The starting design is a 92-residue minibinder that lays its β-sheet against the strands of its target, a CS domain-containing protein from Echinostomatoidea.

Target: MAQSKEATVPNYGILEPSSDTVILNLSIRGVKPAPKLTFFKNSSEAANGDILIDFKEKEFRFEFIGRNELANKRYRLRLCDLPGDLNTGRCKYKVIKDSVLIVLKKKDSSRAWLSDISSLDPVDDD

Starting binder: DDDFDDFDSRFYLKPGKFPGNYNLASESEKLFVSVMFEEDDDGKEYYMIWAFLYPDDMIEVLLSEEKERDSVKEILKYAKELLEELVEEYGL

Predicted structure:
């Protein structure tokens, strides 16, 4: 029997540190990066949860399903109608203490996205 | 509060997505302090604070911490002082 656990939208902030990059800082209290041996790869796995992420041309989906001390936590974020196309092969995420950073790479770096993304509302998948 | 002029020209406030969420950036835009207002399951308010370094298209996390503060102005003053210390340490 499938268990319905209500996912919540995480609190997040938006940084635009360069012309081709937007970073969403998703607050996921208690998340920890899994140990990694290589420093030239982003830590893509959490020690205490599972992350599903999908980057498409003008949208992305993120889901976090907590394990262990975070077993009662489930987060979902979907943003649609991004202001331009993503360079999906360069998009990634990184787990840090208390956060998942989503790194969006733009296909076209000629315009800033910060104000447009700040006005987007997360979309419900249901 | 989202709109105030407490920061000097070496630092500037970039708004976050939600009320009480802020990013402070150094003038070089390679050091950031992010502040998020949070509430735990018991309704207790706290702030999460991160510091980031982004010098060469790579993001590095310098710290993350929880802080209990009475007001947004106090937490942003703390965040500004933290950013000032990091700018001095890293020269960014």
């Amino acid at each position: 029997m499938a268990q319905s656990k209500e996912a919540t939208v995480p609190n997040y902030g938006i940084l635009e540190p360069s012309s081709d990059t937007v970073i969403l800082n998703l607050s996921i209290r208690g998340v920890k990066p899994a140990p990694k041996l290589t420093f030239f790869k982003n830590s893509s796995e959490a020690a205490n949860g599972d992350i599903l992420i999908d980057f498409k041309e003008k949208e992305f989906r993120f889901e976090f399903i907590g394990r262990n001390e975070l077993a009662n936590k489930r987060y979902r974020l979907r943003l649609c109608d991004l202001p331009g196309d993503l360079n999906t092969g360069r998009c990634k995420y990184k787990v840090i203490k208390d956060s998942v950073l989503i790194v969006l790479k733009k296909k076209d770096s000629s315009r800033a996205w910060l104000s447009d993304i700040s006005s987007l509302d997360p979309v419900d998948d249901d | 509060d989202d709109d105030f002029d407490d920061f000097d020209s070496r630092f500037y406030l970039k708004p976050g997505k939600f009320p009480g969420n802020y990013n402070l950036a150094s003038e070089s835009e390679k050091l950031f302090v992010s502040v998020m207002f949070e509430e735990d399951d018991d309704g207790k308010e706290y702030y999460m604070i991160w510091a980031f370094l982004y010098p060469d298209d790579m993001i590095e996390v310098l710290l993350s911490e929880e802080k209990e503060r009475d007001s947004v102005k106090e937490i942003l003053k703390y965040a500004k002082e933290l950013l000032e210390e990091l700018v001095e340490e890293y020269g960014l």

The binder's third and fourth strands cover a surface that includes the target's L15, I23, N25 and L101, with salt bridges around the edges. All structures and binding effects described here come from computation, not experiment.

## Mutant 1: S34Q

Binder S34, on the third strand, only grazes target L15 and N25. With glutamine there, the mutant is superior by the score and becomes the best design so far. Q34 rests against target G13 and L15 and hydrogen-bonds to N25 and the I14 backbone. Its longer side chain probably reaches partners that serine cannot.

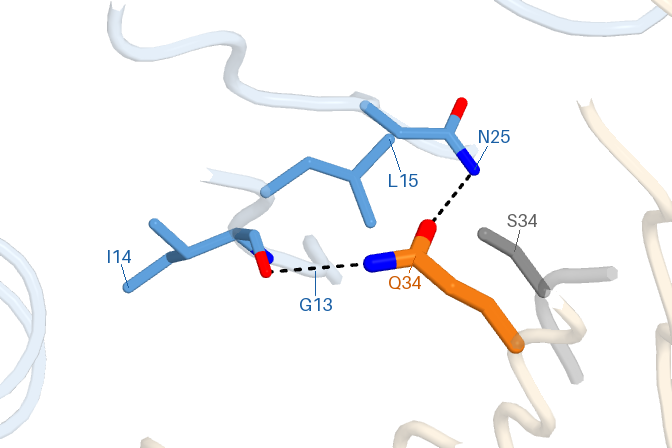
S34Q beside target G13, I14, L15 and N25, with the old side chain gray, the new one orange and target residues blue. The close-ups each come from a single predicted structure, whose polar contacts are dashed; the text follows the consensus of the predictions, so the two can differ.

## Mutant 2: K17F, F18W, Y54V, I59Y

Binder K17 pairs with target D121, F18 touches N11, Y54 covers P17 and I23, and I59 meets I23, L101 and K94. Changing all four gives an inferior score. The binder shifts: F17 finds target V9, P10 and N11, but W18 has no steady partner, V54 loses I23, and Y59 trades L101 and K94 for V103. No single change can be blamed.

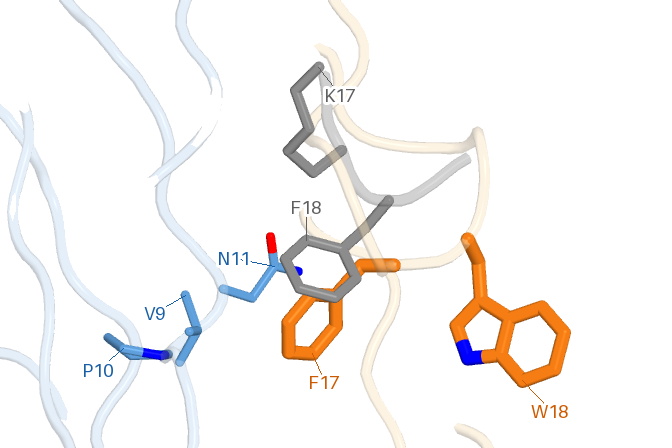
K17F and F18W near target V9, P10 and N11, with the old binder laid onto the new pose.

## Mutant 3: M36A, I59L

On the third strand, binder M36 lies against target N11, Y12 and N25, while loop residue I59 touches I23 and L101. This pair is inferior by the score. L59 keeps that packing but loses a backbone hydrogen bond to target K94, and A36 hardly reaches N11, likely leaving a gap.

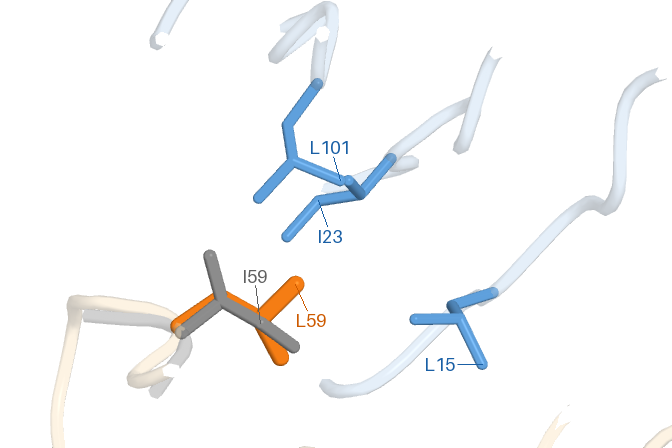
I59L beside target L15, I23 and L101.

## Mutant 4: V61R

Binder V61, on the fifth strand, leans on target I96. Arginine proves inferior by the score. It keeps that contact and bonds to the target's K97 backbone, but binder F18 and E38 lose their hold on target N11, which may outweigh the local gain.

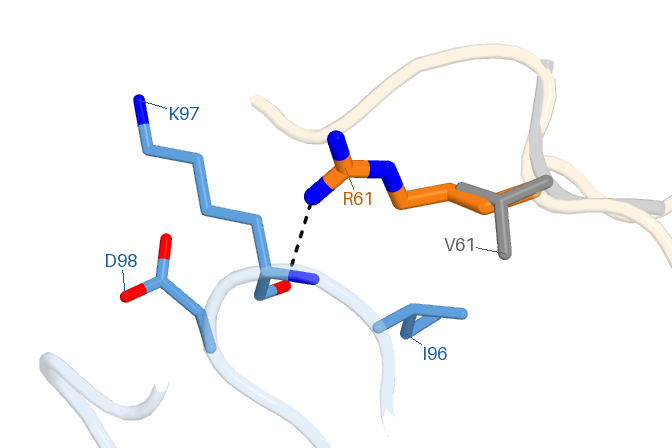
V61R beside target I96, K97 and D98.

## Mutant 5: Y12H, K14F, E29K, V61G

The binder's Y12 and K14, on the first strand, have no steady target contact. Its E29 skims target P17, and V61 touches I96. By the score the combination is superior, and all four changes carry forward.

F14 now brushes target L114, G61 nearly lets go of I96, and H12 and K29 add no contacts. Elsewhere, binder Y46, W50 and Y54 gain contacts with target R29, D98 and T21, respectively. The sheet may settle better, though the cause is not isolated.

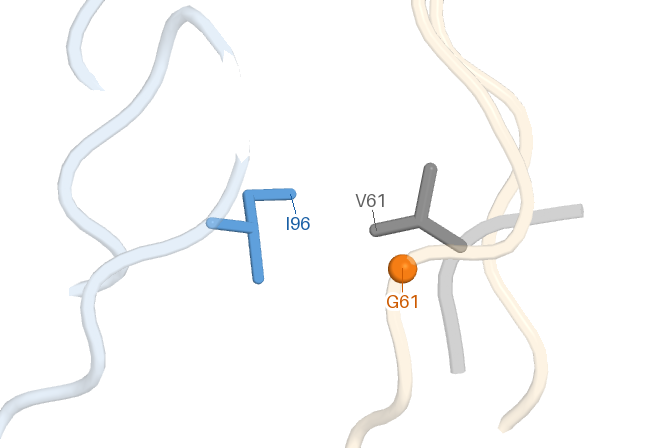
V61G beside target I96.

## Mutant 6: M36F, E60Q

Binder M36 contacts target N11, Y12 and N25, while E60, on the fifth strand, scarcely reaches K94. The mutant is superior by the score, so both changes stay. F36 keeps methionine's partners and adds target G13 and S27, whereas Q60 remains marginal. A flat ring plausibly suits the open space over a glycine, although it is not tested alone.

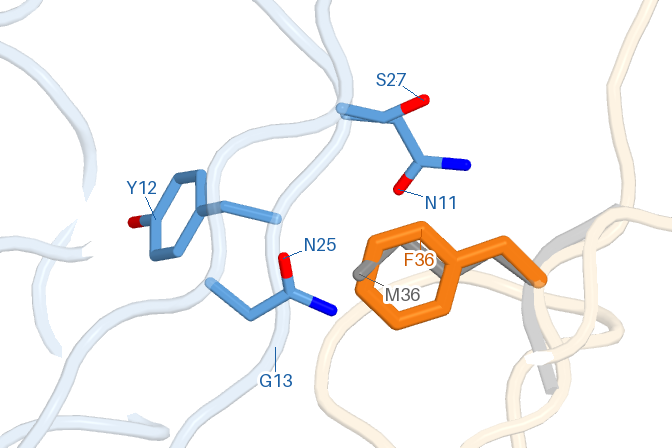
M36F against target N11, Y12, G13, N25 and S27.

## Mutant 7: F36N, Y46L

Binder F36 spans that same patch, and Y46, on the fourth strand, lies along target R29. Replacing both is inferior by the score. N36 retains only target N11, L46 hardly meets R29, and binder E38 takes over from E66 in pairing with R29. Losing two broad aromatic surfaces is the likely cost.

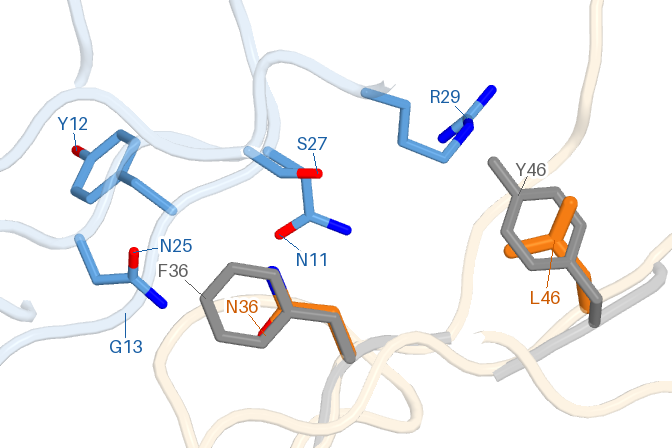
F36N and Y46L with target N11, Y12, G13, N25, S27 and R29.

## Mutant 8: F14P

In the best design so far, binder F14 rests on target L114. Proline is far inferior by the score. That contact disappears, the binder shifts, and its K17 loses target Y12 and the backbones of S118 and L120. Proline lacks a backbone NH, so it may distort the first strand and the following loop.

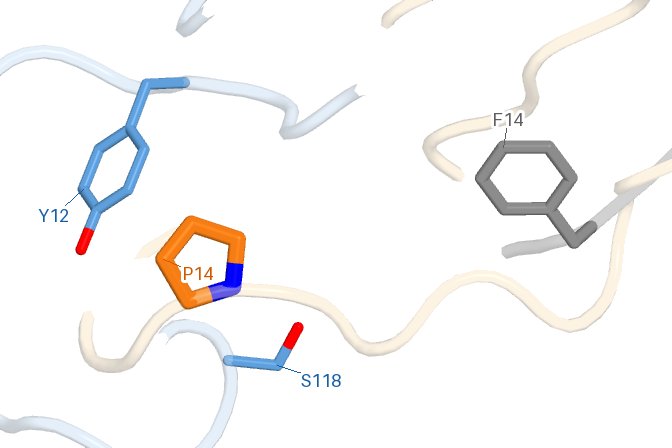
F14P with target Y12 and S118, with the old binder laid onto the new pose.

## Mutant 9: F32Y

Binder F32, on the third strand, covers target L15 and P17. The score is essentially unchanged with tyrosine, and phenylalanine stays. Y32 covers the same pair, and its hydroxyl apparently adds nothing useful.

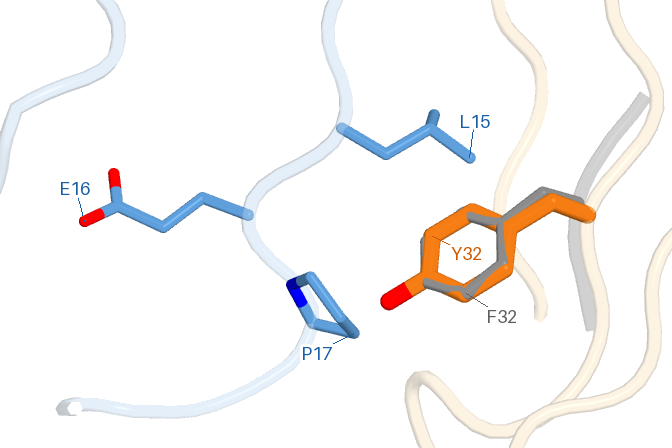
F32Y beside target L15, E16 and P17.

## Mutant 10: Q34M, W50S

Binder Q34 hydrogen-bonds to target I14 and N25, while W50, on the fourth strand, spreads over N25, S27, D98 and S99. The mutant comes out about level by the score and is not kept. M34 fits against target G13, L15 and N25, and S50 makes only glancing contacts. Either the tryptophan and the glutamine's bonds are dispensable, or the changes offset each other.

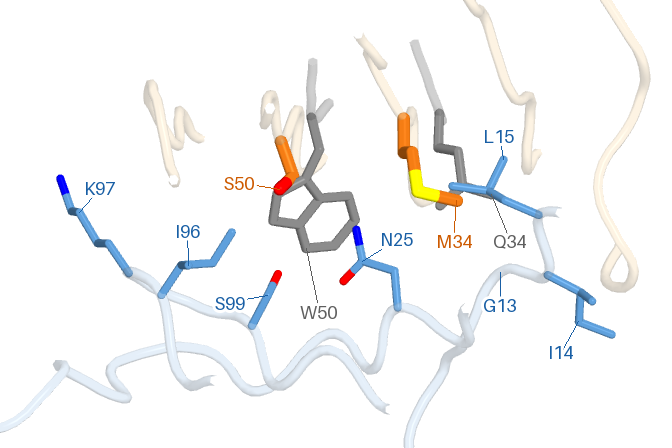
Q34M and W50S with target G13, I14, L15, N25, I96, K97 and S99.

## Mutant 11: E38M, W50I

Binder E38, on the third strand, hydrogen-bonds to target N11 and S27, next to W50's patch around S27 and D98. The result is superior by the score and becomes the best design so far. M38 lies against target N11 and S27, I50 touches its surroundings only lightly, and binder K17, N23 and Q34 gain packing on target I14, L15 and N25. Shedding a charge and a bulky ring may let the surfaces fit more comfortably.

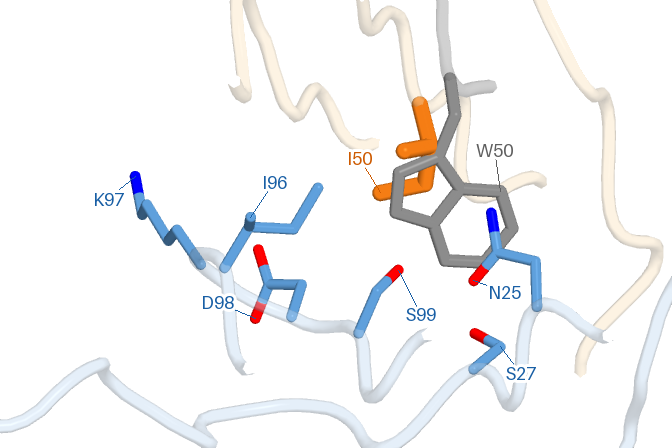
W50I near target N25, S27 and I96 through S99.

## Mutant 12: K17D, F18Y, N23S, E84K

Binder K17 touches target Y12 and I14 and bonds to the S118 and L120 backbones. F18 meets target Y12, N23 meets L15, and the helical E84 has no steady partner. Together, the changes are inferior by the score. D17 and Y18 disengage, S23 only grazes target L15, and K84 stays uninvolved. Aspartate cannot donate lysine's hydrogen bonds, which probably contributes.

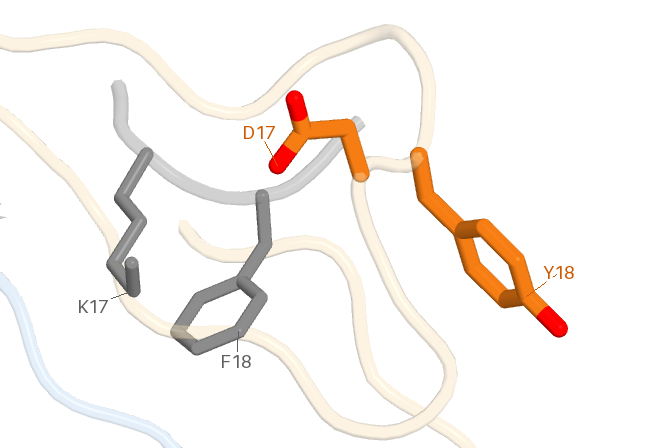
K17D and F18Y, with the old binder laid onto the new pose and no target residue close enough to draw.

## Mutant 13: F52E, E66S

Binder F52, on the fourth strand, sits among target L15, I23 and L101, while E66 forms a salt bridge with R29. The score marks this mutant as inferior. E52 instead hydrogen-bonds to target N25, and S66 to R29. These bonds seem a poor exchange for a charge pair and a covered hydrophobic patch.

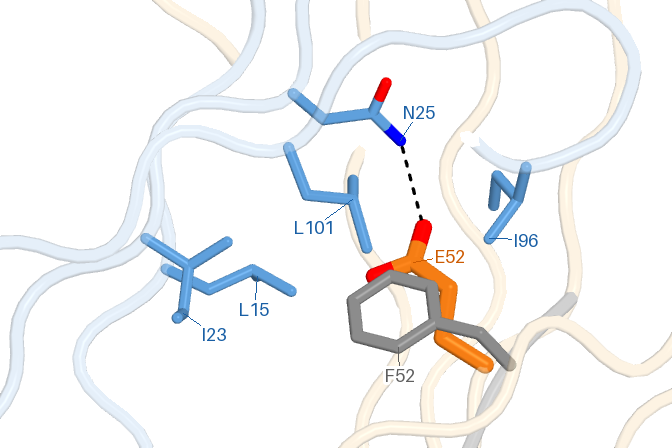
F52E among target L15, I23, N25, I96 and L101.

## Mutant 14: F18H, S64D

Binder F18 touches target Y12, and S64, on the fifth strand, hydrogen-bonds to D98. This mutant is inferior by a wide margin in score. The pose shifts, H18 loses steady contact, and D64 pairs with target K97 but sits close to the negative D98. Charge repulsion and the loosened loop could both matter.

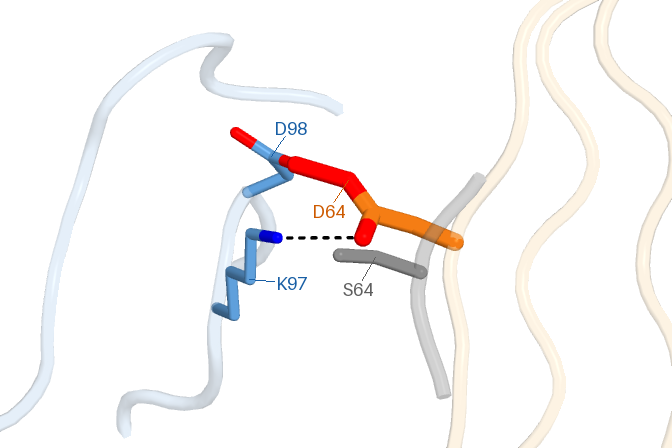
S64D beside target K97 and D98.

## Mutant 15: N21S, F32M, Q34V, D57Q

Binder N21 bonds to target N11, F32 covers L15 and P17, Q34 bonds to N25, and D57 pairs with K92 and K105. By the score, the replacements are far inferior. The binder cannot be placed reliably, so its new contacts are unknown. Disturbing several anchors at once may be too much.

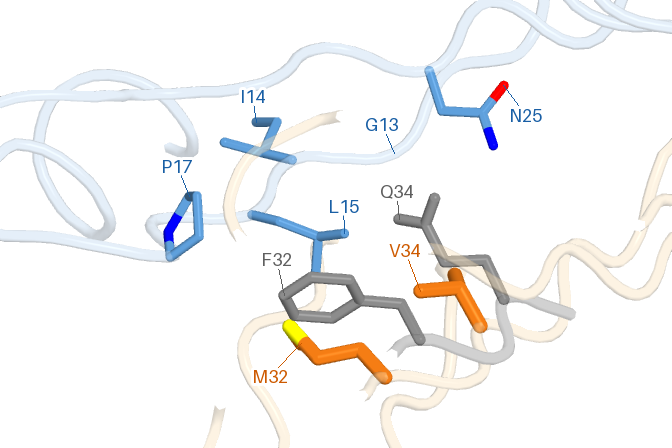
Q34V and F32M near target G13, I14, L15, P17 and N25, with the mutant laid onto the earlier design's pose.

## Mutant 16: F36M, G61V

Binder F36 covers the patch around target G13, and G61 scarcely touches I96. Restoring both starting residues is far inferior by the score. V61 regains target I96, but M36 holds only Y12, and binder Q34 and F52 lose packing on target N25 and I23. This suggests that the ring, the glycine or both help seat the sheet.

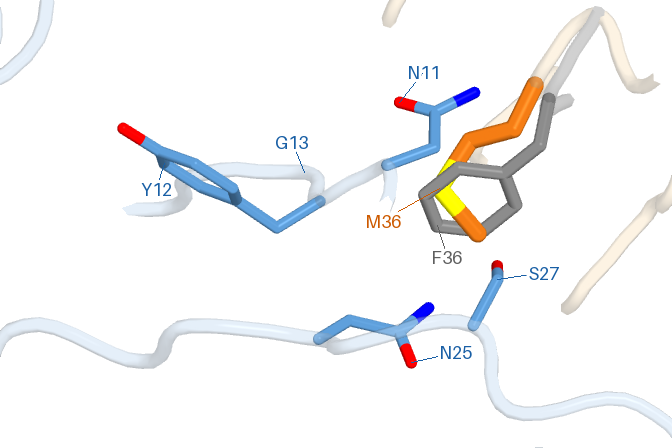
F36M against target N11, Y12, G13, N25 and S27.

## What this target wants

The best design overall is mutant 11, far superior to the start by the score and with a confidently predicted interface. It carries Y12H, K14F, E29K, S34Q, M36F, E38M, W50I, E60Q and V61G.

Final binder: DDDFDDFDSRFHLFPGKFPGNYNLASESKKLFVQVFFMEDDDGKEYYMIIAFLYPDDMIQGLLSEEKERDSVKEILKYAKELLEELVEEYGL

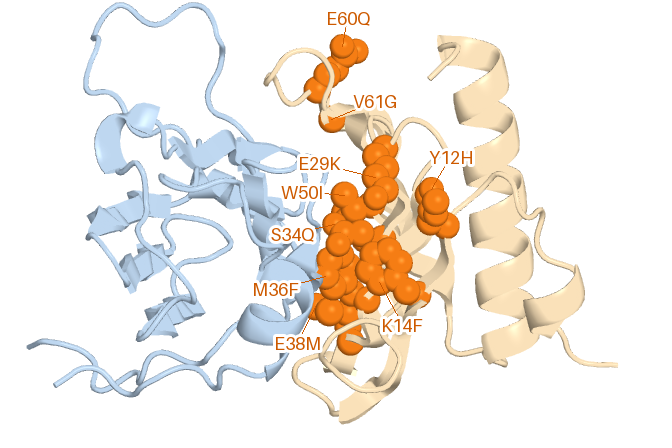
The final complex, with the target pale blue, the binder pale orange and side chains that differ from the start as orange spheres.

The predictions favor a binder sheet rich in aromatic rings: F36 over target G13 and its neighbors, F52 on L15, I23 and L101, Y54 on P17 and I23, and phenylalanine or tyrosine at 32 over L15 and P17. Binder position 34 benefits from a side chain with glutamine's reach. Methionine at 38, isoleucine at 50 and glycine at 61 are favored too, though only as parts of combinations.

Around the rim, the favored design has binder K17 bonding to the target's backbone, F18 on target Y12, Y46 and E66 at target R29, D57 by target K92 and K105, and a neutral S64 beside target D98.

The predictions argue against proline at binder position 14 and arginine at 61. Less directly, from combined changes, they also discourage shrinking residue 36, disrupting the loop at 17 and 18, and placing negative charge on the target's hydrophobic patch or next to its D98.